Engineer: A tyrosine sits on a helix of our target, antibiotic biosynthesis monooxygenase from Mycobacteriaceae, between acidic and hydrophobic patches. The binder is a nanobody, numbered sequentially along its chain.

Target: MAHIVVISRIQVKHGQREAALEALREEIEASHHEDGVVKFALHEDPEDALKLLMVEVYRAEEDIDSHYKQPYFLELVNRMGELFDGLPTADRFVGLPFGDPAKGQLA

Starting binder: EVKLVESGGGLVQPGGSLRLSCAASGSISNFALMGWYRQTPGKQRDLVADIFSDGDTNYGDSVKGRFTISRDNTKNTVYLQMNSLKPEDTAVYYCYGFERYRGGYWGQGTQVTVSS

Analyst: That residue is the target's Tyr68. Every structure and effect here comes from prediction, with no binding measured.

Engineer: Would F98A hurt how the starting binder sticks to the target?

Analyst: Yes, it's predicted to hurt. The binder's Phe98, in CDR3, nestles against the target's Tyr68, Phe73, Val77, Met80 and Leu87. Alanine probably leaves that hydrophobic patch unfilled, and the variant has no reliable placement.

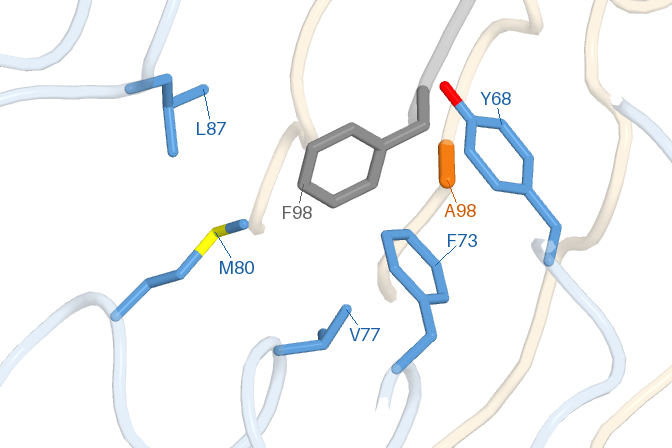
F98A beside the target's Tyr68, Phe73, Val77, Met80 and Leu87, with the old side chain gray, the new one orange and target residues blue. Here and below, any dashes link polar atoms that lie close in one sampled model; the description keeps to bonds found in a majority of the models.

Engineer: Does the G103F variant bind less well than the running best, still the starting design?

Analyst: Yes, it's predicted to bind less well. Gly103 in CDR3 grazes the target's Pro88, Thr89 and Ala90. With phenylalanine the binding mode is uncertain, perhaps because the ring lacks room.

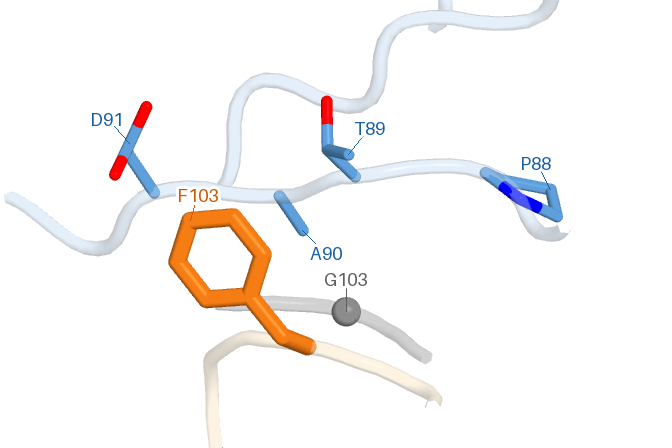
G103F with the target's Pro88, Thr89, Ala90 and Asp91.

Engineer: Does D54N weaken or strengthen the association?

Analyst: It's expected to weaken it. Asp54 in CDR2 forms a salt bridge with the target's Lys69. Asparagine is similar in size but neutral, and gives no dependable complex, suggesting that the charge matters.

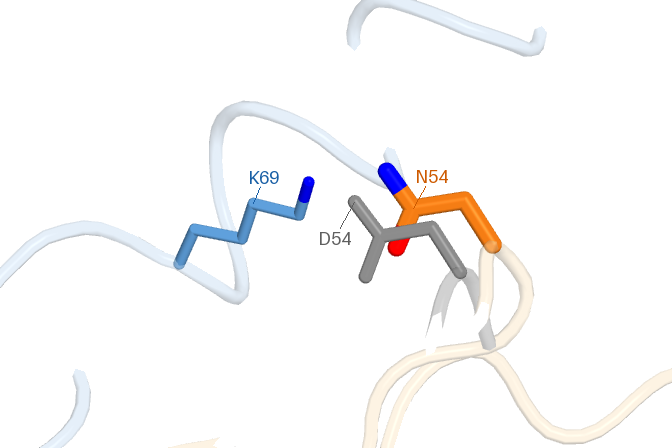
D54N with the target's Lys69.

Engineer: Would G103L hurt binding?

Analyst: Yes, it's predicted to. Like phenylalanine, leucine leaves the docking unresolved. The binder may need glycine's small size or backbone freedom beside the target's Pro88 to Ala90.

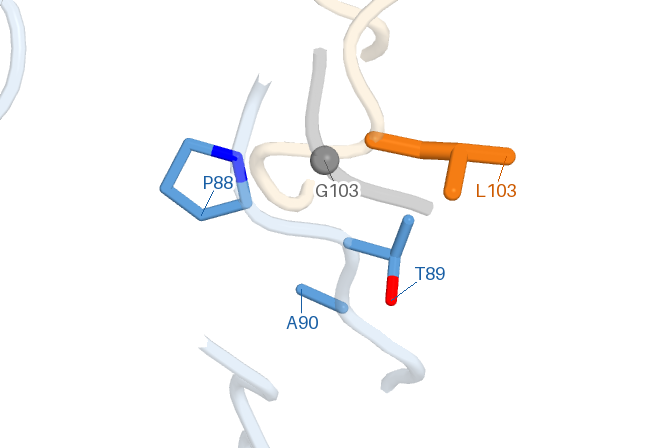
G103L with the target's Pro88, Thr89 and Ala90.

Engineer: Does a variant with Y101R, R102M and Y105F in CDR3 bind less well?

Analyst: Yes, less well in the prediction. The binder's Tyr101 hydrogen-bonds to the target's Glu61 and rests against Arg92. Its Arg102 pairs backbones with Ala90 and forms a salt bridge with Asp91, while its Tyr105 skims Leu87. The variant can't be placed reliably, and no single change can be blamed.

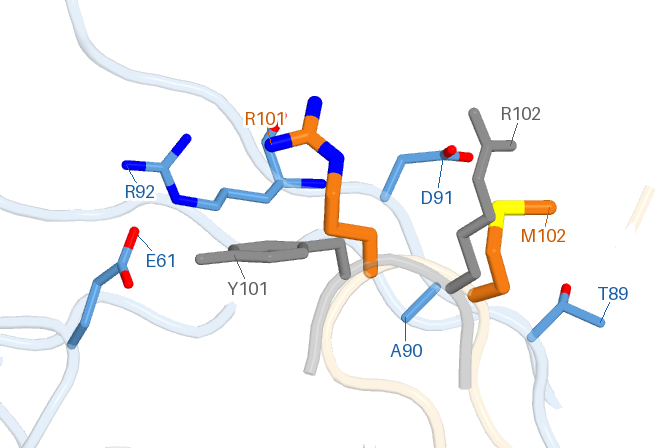
Y101R and R102M, laid onto the earlier design's pose, with the target's Glu61, Ala90, Asp91 and Arg92.

Engineer: Do D54I and G103E together weaken or strengthen the association?

Analyst: They're predicted to weaken it. Isoleucine can't form a salt bridge with the target's Lys69, and glutamate adds bulk and charge near its Pro88. Either could explain why no clear pose emerges.

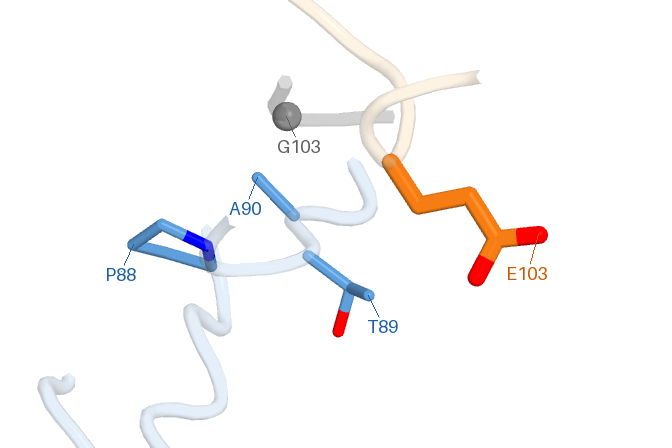
G103E with the target's Pro88, Thr89 and Ala90.

Engineer: Would Y101F, G103A and G104P hurt?

Analyst: Yes, they're expected to, and the complex is uncertain. Phenylalanine lacks the hydroxyl for bonding to the target's Glu61, and alanine restricts the loop. The binder's Gly104 makes a backbone hydrogen bond with the target's Pro88, and proline has no amide hydrogen to donate. This step can't separate those effects.

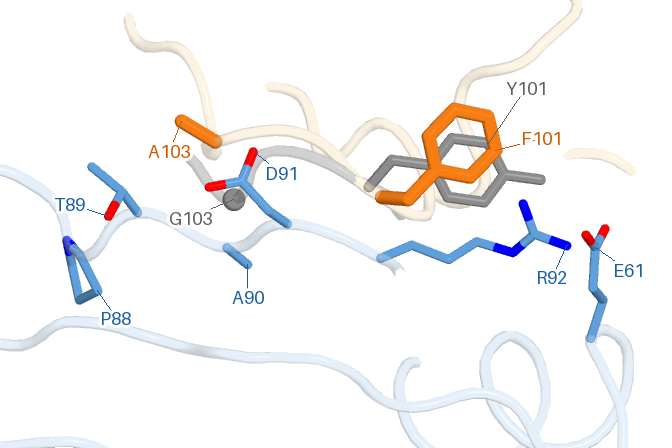
Y101F and G103A with the target's Glu61 and Pro88 through Arg92.

Engineer: Does the R102Y variant bind less well?

Analyst: No, it's predicted to bind about as well. The salt bridge to the target's Asp91 goes, but the backbone bond to Ala90 stays, so that bridge seems dispensable. The starting design remains the running best.

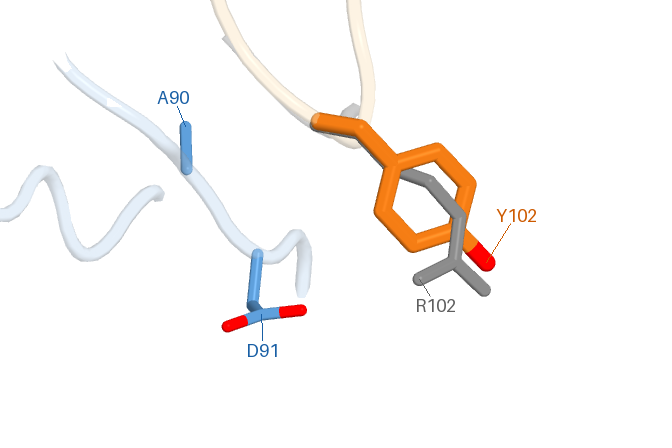
R102Y with the target's Ala90 and Asp91.

Engineer: Do Y101Q and R102W weaken or strengthen the association?

Analyst: Neither, by prediction, so they aren't kept. The binder's Gln101 gives up tyrosine's contacts with the target's Glu61 and only brushes Ala90 to Arg92. Trp102 loses the Asp91 bridge, and Arg100 stops packing against Asp65. The backbone bond to Ala90 survives, and may matter more than those contacts.

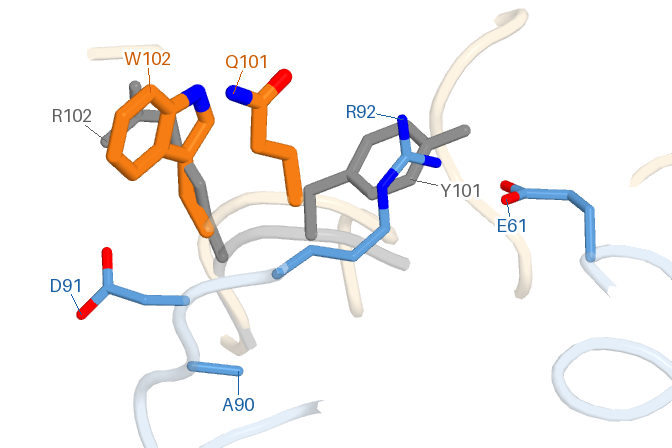
Y101Q and R102W with the target's Glu61, Ala90, Asp91 and Arg92.

Engineer: Would D50N, Y101G and Y105M hurt?

Analyst: No, they're predicted to help, and this becomes the running best. The binder's Gly101 trades tyrosine's side-chain contacts for backbone hydrogen bonds with the target's Asp91 and Arg92, and Ser53 in CDR2 gains a hydrogen bond to Asp65. Like their predecessors, Asn50 in CDR2 only grazes the target's Leu74, and Met105 its Leu87. Closer pairing with the target's strand is a plausible cause, though no change is isolated.

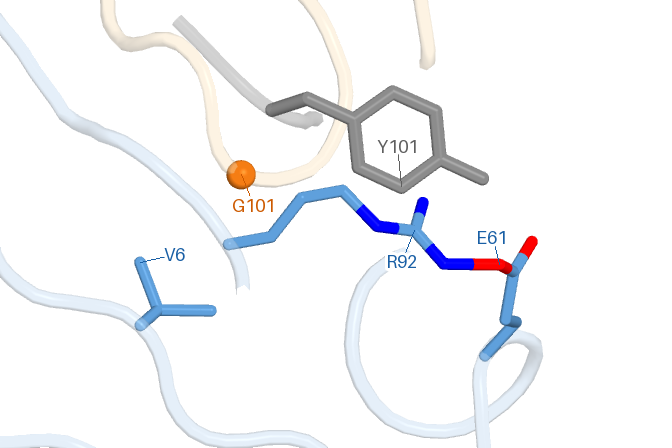
Y101G with the target's Val6, Glu61 and Arg92.

Engineer: Does adding R100W make it bind less well?

Analyst: Yes, far less well in the prediction. Arg100 in CDR3 lies against the target's Ile64 and Asp65, forming a salt bridge with the latter. A rigid, neutral tryptophan probably suits this acidic spot poorly, and no trustworthy pose results.

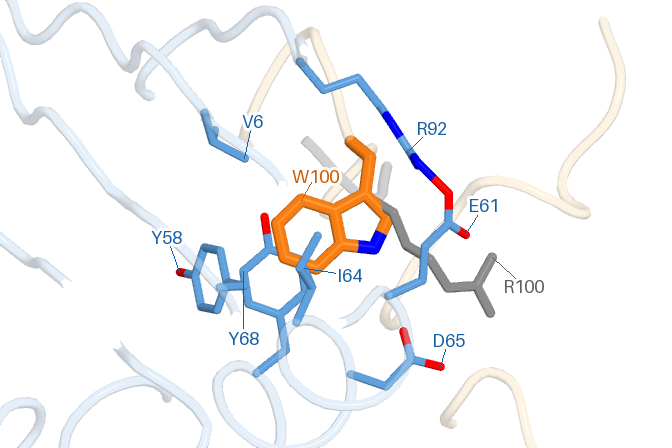
R100W, laid onto the earlier design's pose, with the target's Glu61, Ile64, Asp65 and Tyr68.

Engineer: Do G101A and R102Q weaken or strengthen the association?

Analyst: They're predicted to strengthen it greatly, giving a new running best. The binder's Ala101 loses glycine's backbone bonds and lightly touches the target's Ala90 to Arg92. Gln102 keeps the Ala90 bond without the Asp91 bridge. The binder's Tyr96 gains packing on Leu87, but its Leu33 loses packing on Leu74, and its Arg100 on Ile64 and Asp65. These contacts don't explain so large a gain.

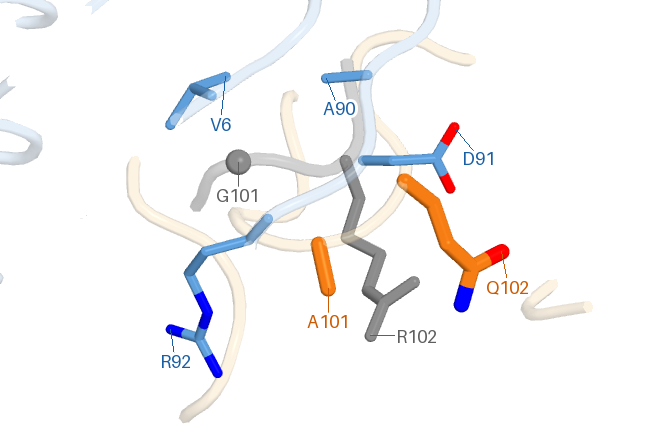
G101A and R102Q with the target's Ala90, Asp91 and Arg92.

Engineer: Would A32I and Q102R hurt?

Analyst: Yes, they're predicted to hurt badly. Ile32 in CDR1 rests against the target's Asp65 and Tyr68, as alanine does, and Arg102 keeps the Ala90 bond without regaining the Asp91 bridge. The binder's Phe52 gains contact with Tyr68, but its Ser53 loses the bond to Asp65. Isoleucine's bulk may shift the neighbouring loop, though arginine could also contribute.

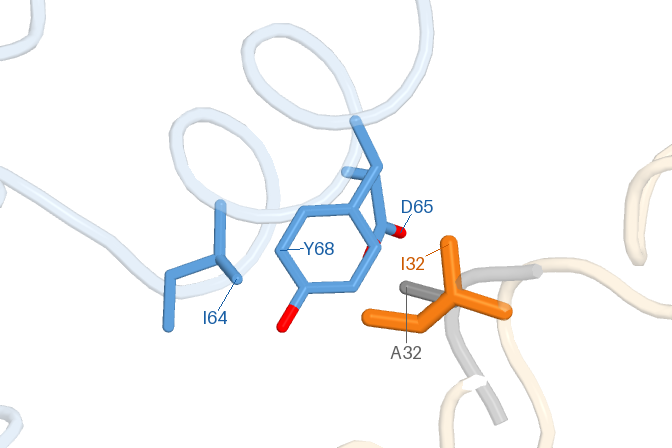
A32I with the target's Ile64, Asp65 and Tyr68.

Engineer: Does a variant with F52K, F98L and G104Y bind less well?

Analyst: Yes, it's expected to bind far less well, with no settled pose. Phe52 in CDR2 lies against the target's Lys69 and Leu74, where another lysine could be repelled. The binder's Leu98 offers the hydrophobic patch less surface than phenylalanine, and its Tyr104 might disturb the backbone bond to Pro88. Any of these could be responsible.

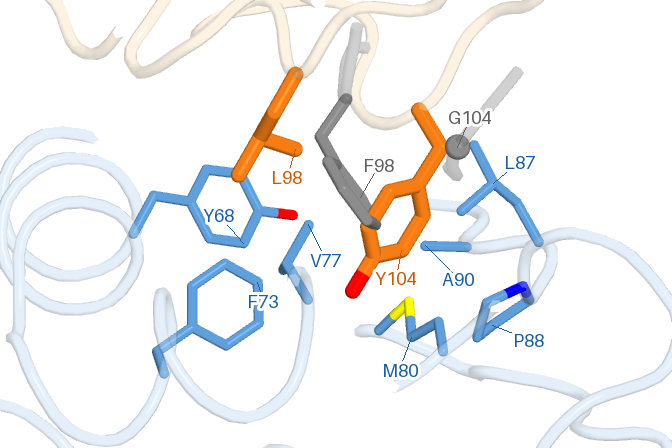
F98L and G104Y with the target's Tyr68, Phe73, Val77, Met80, Leu87 and Pro88.

Engineer: Do A32I, A101Y and Q102R weaken or strengthen the association?

Analyst: They're predicted to weaken it sharply. The binder's Tyr101 regains its contacts with the target's Glu61 and Arg92 and pairs backbones with Asp91, while Ile32 and Arg102 keep their predecessors' contacts. But its Arg100 stops packing on Glu61, and Ser53 again loses the bond to Asp65. Tyrosine's extra contacts don't rescue the other two changes.

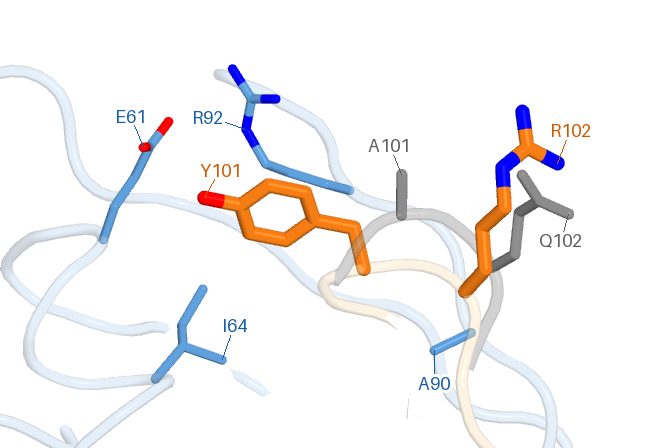
A101Y and Q102R with the target's Glu61, Ile64, Ala90 and Arg92.

Engineer: Would Y96I hurt?

Analyst: No, it should help according to the prediction, and it becomes the running best. Tyr96, at the base of CDR3, touches the target's Val77 and Leu87, whereas isoleucine keeps only Leu87. A compact nonpolar side chain may fit this hydrophobic edge more comfortably.

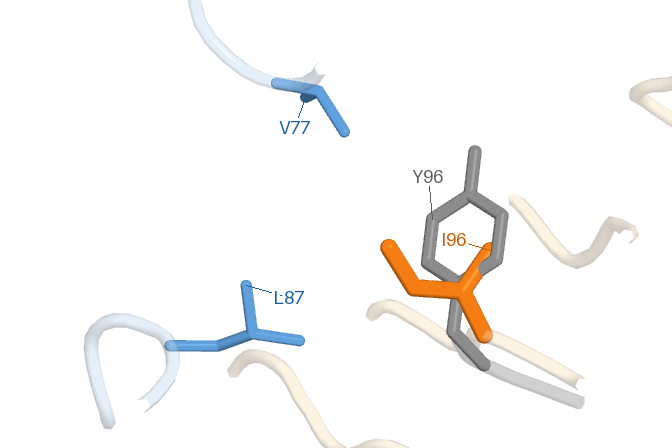
Y96I with the target's Val77 and Leu87.

Engineer: Does a variant with F52R, D54N and F98Y bind less well?

Analyst: Yes, far less well by prediction, and its placement is unreliable. The binder's Arg52 brings positive charge toward the target's Lys69 just as Asn54 removes a negative partner. Its Tyr98 adds a hydroxyl that may sit poorly in the hydrophobic patch. Only D54N has been tried alone, and it was unfavorable then too.

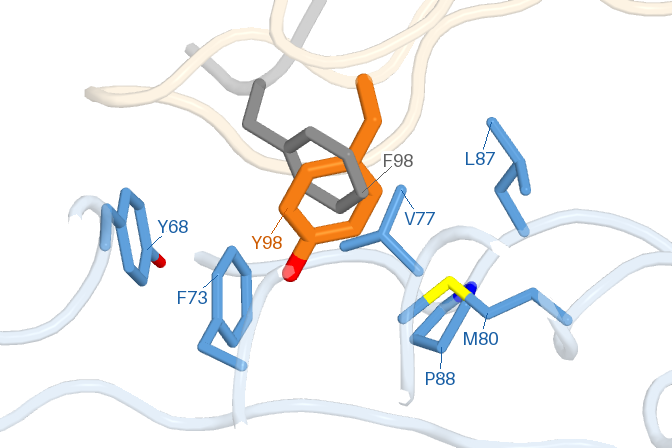
F98Y with the target's Tyr68, Phe73, Val77, Met80, Leu87 and Pro88.

Engineer: Which design is best overall?

Analyst: The one carrying D50N, Y96I, Y101A, R102Q and Y105M. It's predicted to bind far better than the start, with a confidently modelled interface.

Final binder: EVKLVESGGGLVQPGGSLRLSCAASGSISNFALMGWYRQTPGKQRDLVANIFSDGDTNYGDSVKGRFTISRDNTKNTVYLQMNSLKPEDTAVYYCIGFERAQGGMWGQGTQVTVSS

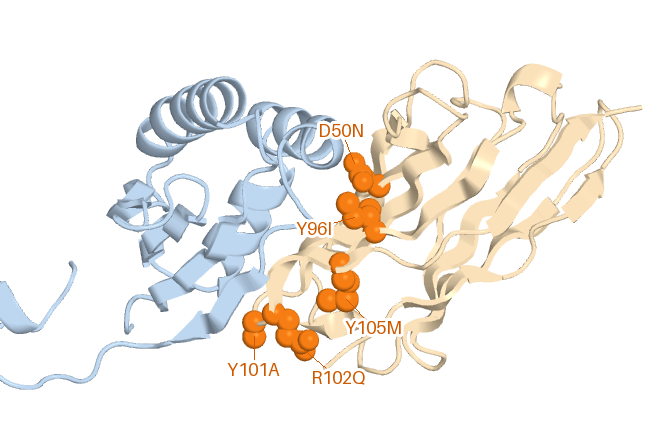
The whole final complex, with the target pale blue, the binder pale orange and side chains that differ from the start as orange spheres.

Engineer: What does this target want from a binder?

Analyst: The predictions favor phenylalanine at binder position 98 against the target's Tyr68, Phe73, Val77 and Met80, with isoleucine at 96 against Leu87. They favor complementary charges: the binder's Arg100 facing Glu61 and Asp65, and its Asp54 facing Lys69, which the untested Asp56 also reaches.

Along the target's strand, backbone pairing seems to count most, from binder position 102 to Ala90 and from Gly104 to Pro88. Position 102 tolerates varied side chains, and the best design has glutamine there after a small alanine at 101.

The predictions argue against shrinking the binder's Phe98, removing the charge at 54 or 100, or putting bulk at Gly103. Less certainly, since these changes only come in combinations, they favor keeping Ala32 small and avoiding positive charge at 52 or proline at 104.